Student: The target is the helix-turn-helix type 11 domain-containing protein from Mesorhizobium, and the binder is a nanobody, numbered sequentially along its chain.
Target sequence: MPGLREAKTFEVLTALGDHEVTTAQKLAARVKVSERTIYRYIRDLRSAGAPILSEAGLGYQLRKRGSSNG
Starting nanobody: QVQLQESGGGLVQAGGSLRLSCAASGRTSSLNVMGWFRQAPGKEREFVTAISLSVGIANYADSVKGRFTISRDNAKNTAYLQMNSLKPEDTAVYYCAGLDKGATNFRDKPAYWGQGTQVTVSS

Predicted structure:
């Protein structure tokens, strides 16, 4: 599987790794990009298979998968 | 809090394969990302690859895409690096690295480092 195109896309995935709900504004500040860029990164992560939930009016949350190898 | 130990390095001919392992111990429930960096003689340490432990999505340096594959086994707290089609320029000390949940800067400042394992690719 090819890796993510941009290193900052992986940083967004990493920032969601505590599985807490996080706003696009907070993600943008942590990764030092615009909120518009965060929306693009979320789309790219979802396309790569990341189970990111959108919480209406609240932001994004990475769903924790069960135990798996891989 | 987290200790990382690499294994699997060695001498291999160009075109060959090696598989590195990195076993994590200690407070491993805090880990979010594992990956590898490498340092060739006279060069700065460079990013090779990383994997999200929770979802298994990987990121690769361009120089290793298509030849290296990272994977993880969460039950064993271990990450693996399968290195295929090795070239002499892959010769380096390979360092396992880790990052805790909530941090974002694996490429710049991982929280944990292993001791390193030598990989030598002869022509």
């Amino acid at each position: 599987m090819p890796g993510l195109r941009e290193a900052k896309t992986f940083e967004v995935l990493t920032a969601l790794g505590d599985h807490e709900v996080t706003t696009a504004q907070k993600l943008a500040a942590r990764v030092k990009v615009s909120e518009r860029t965060i929306y693009r990164y979320i789309r790219d992560l979802r396309s790569a298979g990341a189970p990111i939930l959108s919480e209406a009016g609240l932001g994004y949350q990475l769903r924790k998968r069960g135990s798996s190898n891989g | 809090q987290v200790q990382l130990q690499e294994s699997g390095g060695g001498l291999v001919q160009a075109g060959g394969s090696l598989r590195l392992s990195c076993a994590a111990s200690g407070r491993t429930s805090s880990l979010n990302v594992m990956g590898w960096f490498r340092q060739a003689p006279g060069k700065e340490r460079e990013f090779v690859t990383a994997i999200s432990l929770s979802v298994g999505i990987a990121n690769y340096a361009d120089s290793v895409k298509g030849r290296f594959t990272i994977s993880r086994d969460n039950a064993k707290n271990t990450a693996y690096l399968q290195m295929n089609s090795l070239k002499p320029e892959d010769t380096a000390v390979y360092y396992c690295a880790g990052l805790d949940k909530g941090a974002t800067n694996f490429r710049d400042k991982p929280a944990y480092w292993g001791q390193g394992t030598q990989v030598t690719v002869s022509s």
Structures and outcomes alike, whether gain, loss or tie, are computational estimates, not measurements.

Student: The first round pairs asparagine 59 to aspartate with leucine 99 to tyrosine. Asn59, in CDR2, lies against the target's Phe10; Leu99, in CDR3, only grazes the target's Thr14. Is this pair bad news for predicted binding?

Tutor: Yes, bad news: it is predicted to bind less well, so the start remains the running best. Asp59 still rests on the target's Phe10, while Tyr99 has no lasting contact. A likely factor is that a negative charge gains nothing from an aromatic ring.

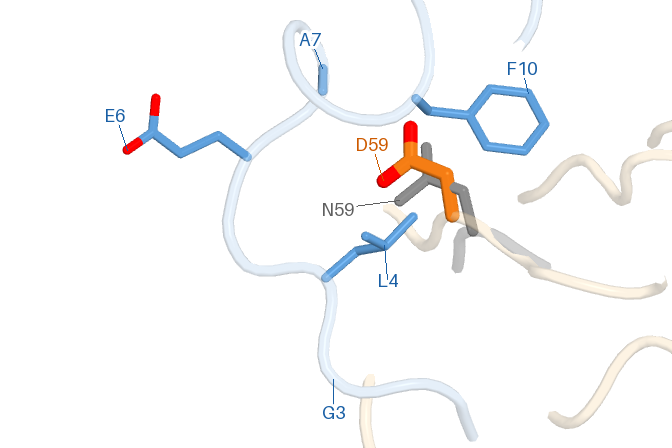
Asparagine 59 to aspartate, with the old side chain gray, the new one orange and the target's residues, including Phe10 and Glu6, blue. Each close-up shows one of several predicted models, with close polar atoms joined by dashes; some don't hold up in repeat predictions, and the text doesn't count them.

Student: Next, alanine 50 to serine with threonine 104 to histidine. Ala50, in CDR2, sits on the target's Phe10, and Thr104, in CDR3, on the target's Ala15. Tighter or looser predicted binding?

Tutor: Looser, by a wide margin, and neither swap is kept. The model finds no dependable placement for this variant, so there are no new contacts to read. Serine brings a polar group to a greasy spot, which may hurt, but the pair can't say which swap is to blame.

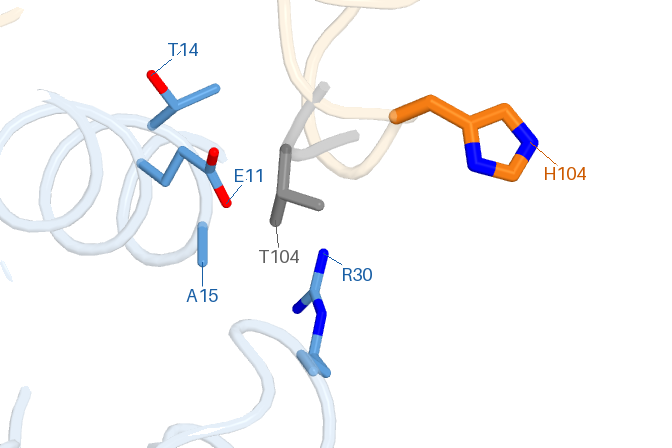
Threonine 104 to histidine, laid onto the earlier design's pose, near the target's Glu11, Thr14, Ala15 and Arg30.

Student: Now alanine 50 to aspartate, plus glycine 102 to asparagine. Ala50 again covers the target's Phe10, and the backbone of Gly102, in CDR3, hydrogen-bonds to the target's Arg30. Would the pair bind any differently from the running best?

Tutor: Yes, much more weakly, by prediction; the start still stands. Again the modelled complex is too uncertain to interpret. Placing a charge against the target's Phe10 is a plausible cause, though Gly102 changed too.

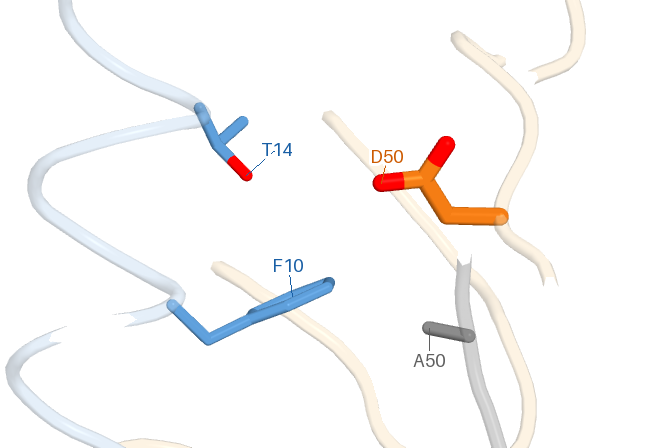
Alanine 50 to aspartate, beside the target's Phe10 and Thr14.

Student: Then leucine 99 to phenylalanine with arginine 107 to lysine. Leu99 has its slight touch on the target's Thr14; Arg107, in CDR3, lies along the target's Ala7. Is that bad news for predicted binding?

Tutor: Yes, very bad news, and the running best is unchanged. No trustworthy pose emerges. Lysine keeps arginine's positive charge, so loss of charge can't be the explanation; the contacts offer no other.

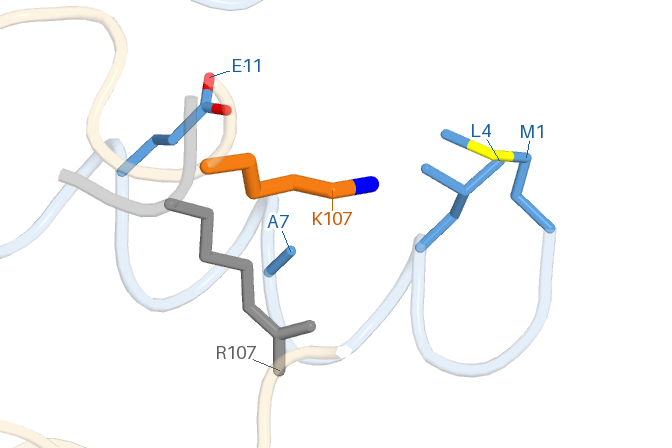
Arginine 107 to lysine, near the target's Met1, Leu4, Ala7 and Glu11.

Student: The next round takes serine 54 to phenylalanine and asparagine 59 to serine. Ser54, in CDR2, just brushes the target's His19, Leu62 and Arg65, while Asn59 is on the target's Phe10. Tighter or looser?

Tutor: Tighter, according to the prediction, so both swaps carry forward into a new running best. Phe54 now covers the target's His19, Leu62, Arg63 and Lys64, and Ser59 keeps its place on the target's Phe10. Elsewhere, the backbone of Ala58 pairs with that of the target's Leu4. The larger, greasier side chain at 54 probably helps, but the pair doesn't isolate it.

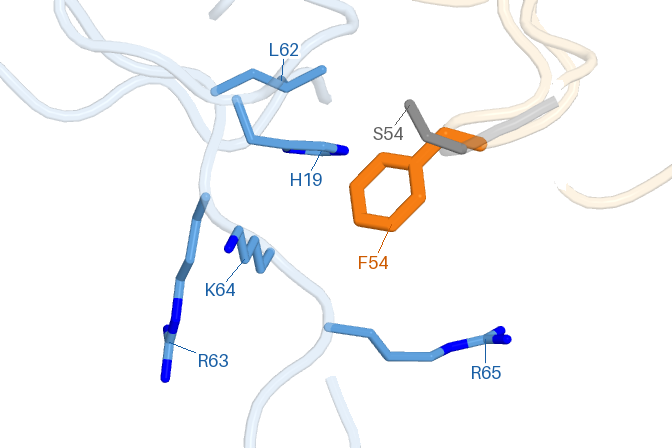
Serine 54 to phenylalanine, against the target's His19, Leu62, Arg63, Lys64 and Arg65.

Student: From there, valine 33 to tyrosine and serine 59 to aspartate. Val33, in CDR1, nestles against the target's Phe10 and Thr14; Ser59 also meets the target's Phe10. Does predicted binding differ from the running best?

Tutor: Yes, it is far weaker, and both swaps are dropped. The model can't place the variant with confidence. Tyrosine may be too big for the space valine fills, and aspartate again puts a charge near the target's Phe10; either could be responsible.

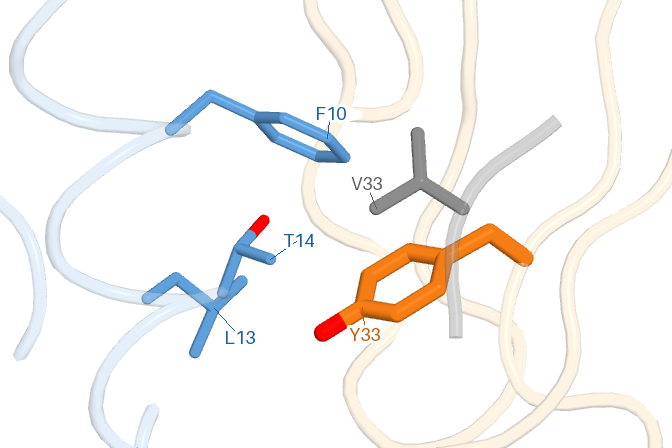
Valine 33 to tyrosine, near the target's Phe10, Leu13 and Thr14.

Student: What about valine 55 to leucine with arginine 107 to lysine? Val55, in CDR2, presses on the target's Leu13, and Arg107 on the target's Ala7. Is it bad news?

Tutor: Yes, the predicted loss is large, and the running best holds. No reliable pose is available. Leucine is as greasy as valine, so polarity isn't the issue; its extra size might be, but lysine 107 is equally suspect.

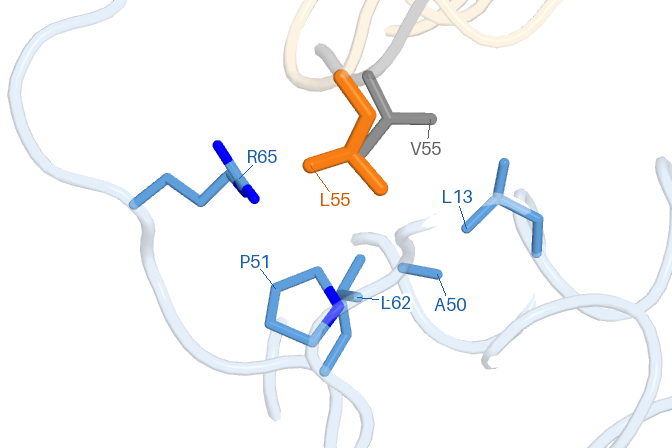
Valine 55 to leucine, among the target's Leu13, Ala50, Pro51, Leu62 and Arg65.

Student: Now phenylalanine 54 to isoleucine, with threonine 104 to histidine tried again. Phe54 spans the target's His19, Leu62, Arg63 and Lys64, and Thr104 lies on the target's Ala15. Tighter or looser?

Tutor: Tighter, as predicted, and both swaps join the running best. Ile54 makes a smaller footprint, on the target's Gly17 and Leu62. His104 hydrogen-bonds with the target's Glu11 and also rests on the target's Ala15 and Arg30. Lys101 now reaches the target's Gly17, while Ser52 lets go of the target's Leu13. The new polar contact with Glu11 may outweigh what residue 54 gave up.

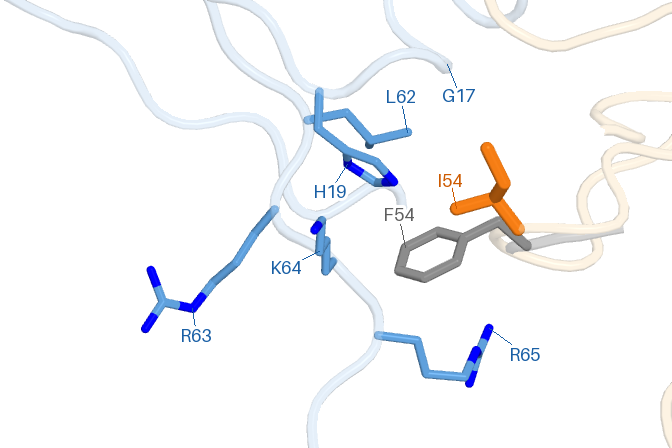
Phenylalanine 54 to isoleucine, by the target's Gly17, His19, Leu62, Arg63, Lys64 and Arg65.

Student: Suppose isoleucine 54 goes back to phenylalanine while serine 59 becomes valine. Ile54 touches the target's Gly17 and Leu62; Ser59 touches the target's Phe10. Any predicted difference from the running best?

Tutor: No, essentially none, so the running best stays as it is. Phe54 regains a broad contact from the target's His19 and Leu62 through Gly66, and Val59 reaches the target's Pro2, Glu6 and Phe10. Yet Val55 moves off the target's Leu13 and Pro51 onto Ala50. Gains and losses may simply cancel.

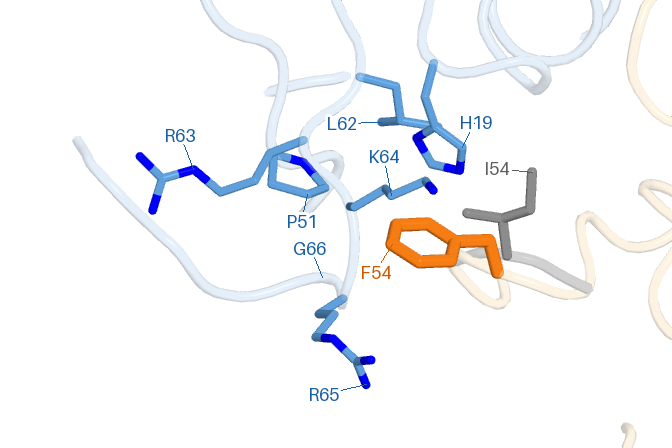
Isoleucine 54 to phenylalanine, with the target's His19, Pro51, Leu62, Arg63, Lys64, Arg65 and Gly66.

Student: Here is phenylalanine 54 once more, replacing isoleucine, now with arginine 107 to leucine. Ile54 still sits on the target's Gly17 and Leu62, Arg107 on the target's Ala7. Is this bad news?

Tutor: Yes, predicted binding is weaker, and neither swap is kept. Phe54 recovers its wide contact, and Leu107 touches the target's Ala7 and Glu11, with a backbone hydrogen bond to Glu11. But His104 loses its own hydrogen bond with that glutamate, which may be the cost.

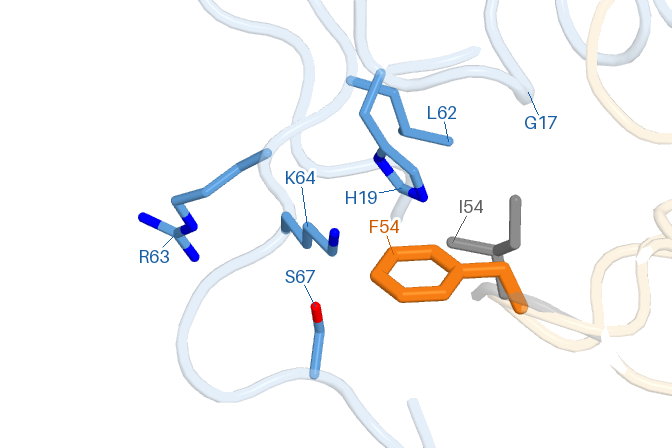
Isoleucine 54 to phenylalanine, near the target's Gly17, His19, Leu62, Arg63, Lys64 and Ser67.

Student: Next come valine 33 to isoleucine and histidine 104 to threonine. Val33 is against the target's Phe10 and Thr14; His104 bonds with the target's Glu11 and lies on Ala15 and Arg30. Tighter or looser?

Tutor: Looser, by prediction, with the running best unchanged. Ile33 holds the same two target residues. Thr104 keeps the target's Ala15 and Arg30 but loses Glu11, so the missing hydrogen bond is a reasonable suspect.

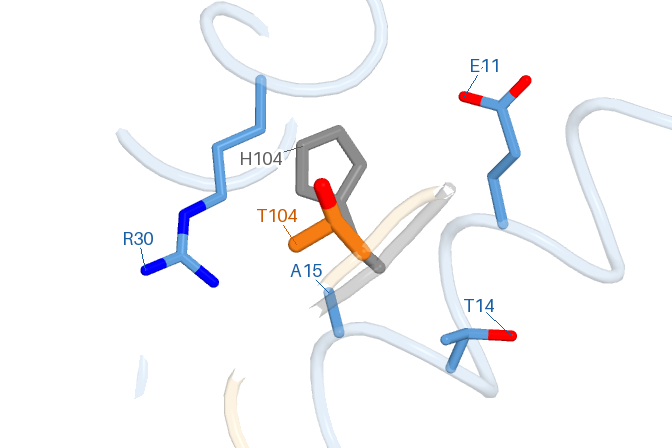
Histidine 104 to threonine, facing the target's Glu11, Thr14, Ala15 and Arg30.

Student: Isoleucine 33 returns, again replacing valine, this time with arginine 107 to leucine. The old contacts are the target's Phe10 and Thr14 for Val33, and Ala7 for Arg107. Does predicted binding change?

Tutor: Yes, it becomes much weaker, and the pair is set aside. Leu107 again gains the target's Glu11, backbone hydrogen bond included. However, Ile33 keeps only the target's Phe10, Asn32 loses its hydrogen bond to the backbone of the target's Thr14, and Ile54 leaves the target's Leu62. Those losses probably matter more than the gain.

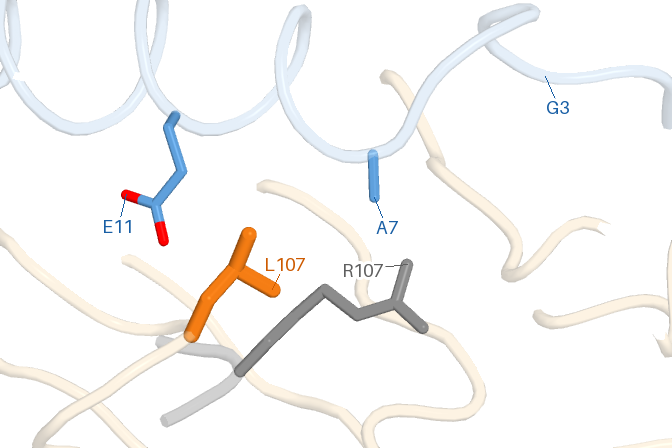
Arginine 107 to leucine, beside the target's Gly3, Ala7 and Glu11.

Student: Then valine 55 to histidine and lysine 101 to threonine. Val55 covers the target's Leu13, Pro51 and Leu62; Lys101, in CDR3, lies on the target's Gly17. Bad news for predicted binding?

Tutor: Yes, severely so, and the running best remains. The model offers no pose worth reading. Histidine is more polar than valine and suits those greasy neighbors poorly, though losing Lys101 could contribute.

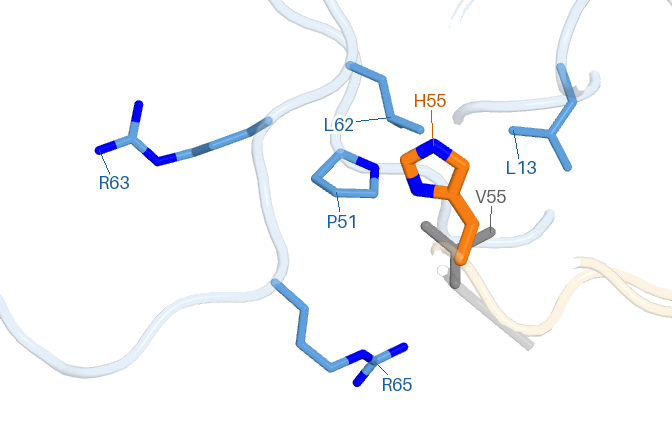
Valine 55 to histidine, laid onto the earlier design's pose, near the target's Leu13, Pro51, Leu62, Arg63 and Arg65.

Student: Now serine 59 to valine is paired with arginine 107 to isoleucine. Ser59 meets the target's Phe10, and Arg107 the target's Ala7. Tighter or looser?

Tutor: Tighter, the prediction says, so both swaps enter the running best. Val59 spreads over the target's Pro2, Glu6 and Phe10, and Ile107 stays on Ala7. Nearby, Phe47 reaches the target's Pro2, Ala61 touches Met1, and the backbones of Asp62 and the target's Met1 hydrogen-bond. Valine's greasy surface likely suits Pro2 and Phe10, but the credit is shared.

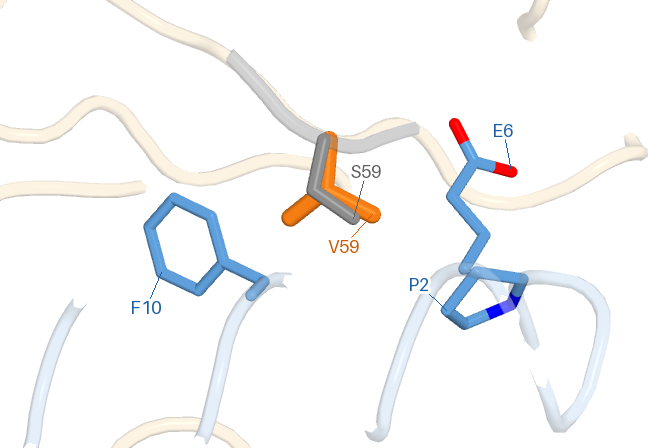
Serine 59 to valine, over the target's Pro2, Glu6 and Phe10.

Student: Next, alanine 50 to aspartate is back, with valine 55 to isoleucine. Ala50 rests on the target's Phe10, Val55 on the target's Leu13 and Leu62. Any predicted difference?

Tutor: Yes, far weaker binding, so nothing carries forward. The pose is again unreliable. Aspartate's charge beside the target's Phe10 is the likelier problem, but isoleucine 55 isn't cleared.

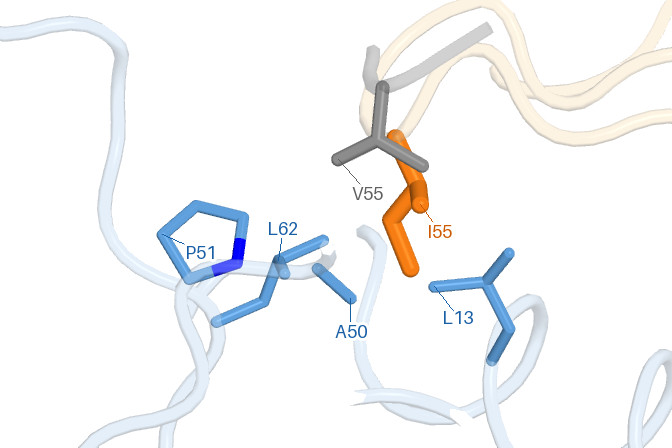
Valine 55 to isoleucine, laid onto the earlier design's pose, by the target's Leu13, Ala50, Pro51 and Leu62.

Student: What of serine 52 to phenylalanine with leucine 99 to valine? Ser52, in CDR2, makes light contact with the target's Phe10 and Leu13, and Leu99 with Thr14. Is it bad news?

Tutor: Yes, predicted binding falls sharply, and the running best stands. Phe52 actually touches more: the target's Phe10, Leu13, Thr14, Gly17 and Leu62. But Val33 loses Thr14, Ile54 loses Gly17 and His19, and Val99 holds nothing steadily. The bulky ring may be crowding out its neighbors.

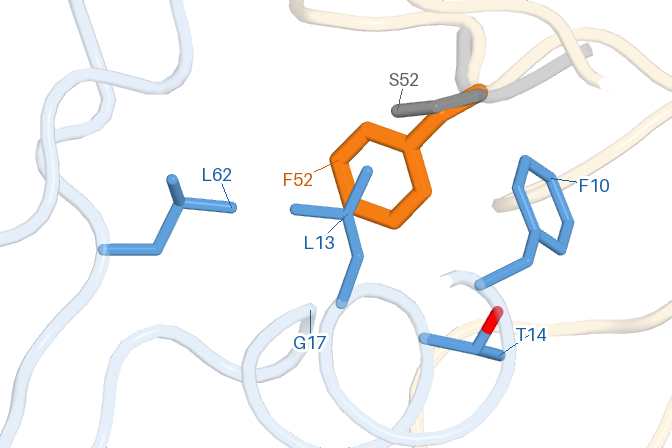
Serine 52 to phenylalanine, amid the target's Phe10, Leu13, Thr14, Gly17 and Leu62.

Student: Valine 55 to isoleucine comes again, now with leucine 99 to phenylalanine. Val55 is on the target's Leu13 and Leu62, and Leu99 lightly meets Thr14. Tighter or looser?

Tutor: Much looser, by prediction, and both are discarded. There is no confident structure to explain it. Isoleucine is only slightly larger than valine, so this spot may tolerate little extra size, but Phe99 could equally be at fault.

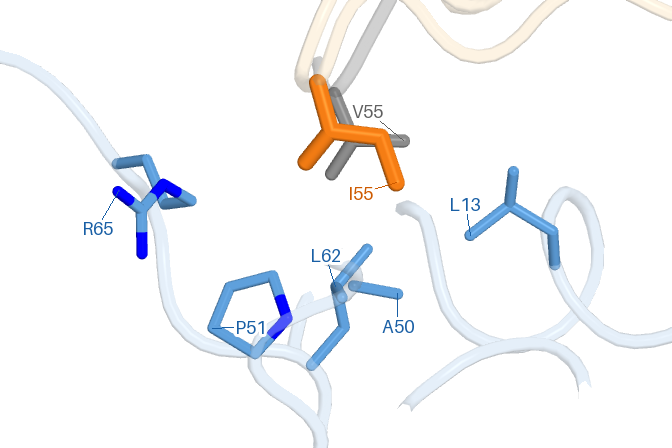
Valine 55 to isoleucine, near the target's Leu13, Ala50, Pro51, Leu62 and Arg65.

Student: And valine 33 to threonine with valine 59 to asparagine? Val33 touches the target's Phe10 and Thr14; Val59 touches Pro2, Glu6 and Phe10. Would predicted binding differ?

Tutor: Yes, it is far weaker, and the running best is kept. Thr33 holds its two contacts, but Asn59 retains only the target's Phe10. The contacts of Phe47, Ala61 and Asp62 with the target's Pro2 and Met1 vanish as well. Losing valine's greasy surface at 59 is a likely contributor.

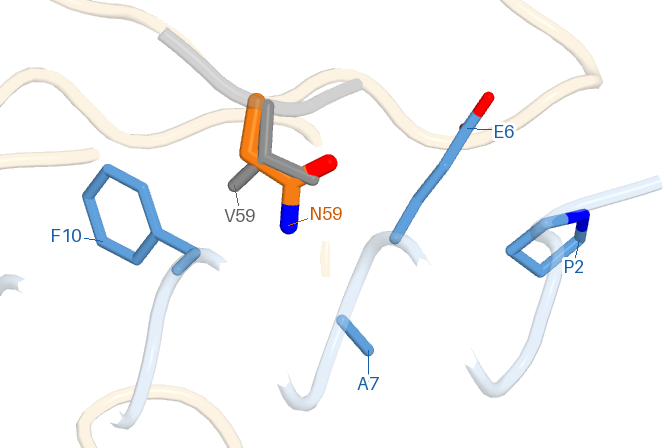
Valine 59 to asparagine, near the target's Pro2, Glu6, Ala7 and Phe10.

Student: So which design finishes on top?

Tutor: The one with isoleucine 54, valine 59, histidine 104 and isoleucine 107, predicted to bind far better than the start.
Final nanobody: QVQLQESGGGLVQAGGSLRLSCAASGRTSSLNVMGWFRQAPGKEREFVTAISLIVGIAVYADSVKGRFTISRDNAKNTAYLQMNSLKPEDTAVYYCAGLDKGAHNFIDKPAYWGQGTQVTVSS

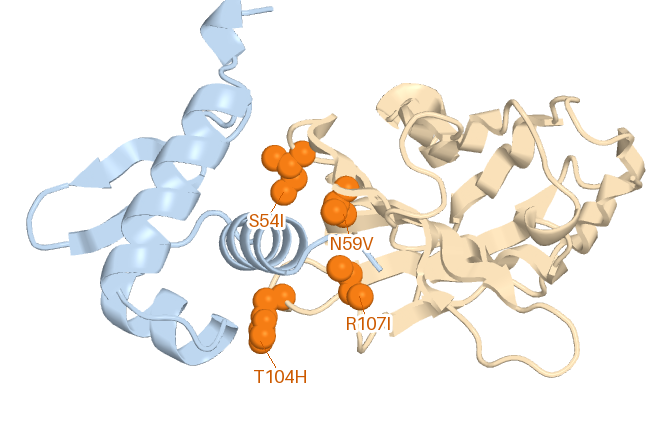
The whole final complex, target pale blue and binder pale orange, with the side chains that differ from the start as orange spheres.

Student: What does this target want from a binder, then?

Tutor: The predictions favor a snug, mostly greasy surface with a few well-placed polar contacts. Small or medium greasy side chains at 33, 50 and 59 suit the target's Phe10, with Val59 also reaching Pro2. Val55 and Ile57 cover the target's Leu13, and Ile54 joins Val55 on Leu62. At 54, both phenylalanine and isoleucine appear in winning pairs, so the choice between them is unsettled. At 107, isoleucine sits well on the target's Ala7, whereas lysine and leucine appear only in losing pairs.

Among polar contacts, keep His104 for the target's Glu11, Asn32 for the backbone of Thr14, and Lys65 for its salt bridge with Glu6.

Avoid aspartate at 50 or 59, and be wary of a bulky ring at 52. Leave Val33, Val55 and Leu99 alone: every replacement tried there lost, though always alongside another swap, so the blame is never certain.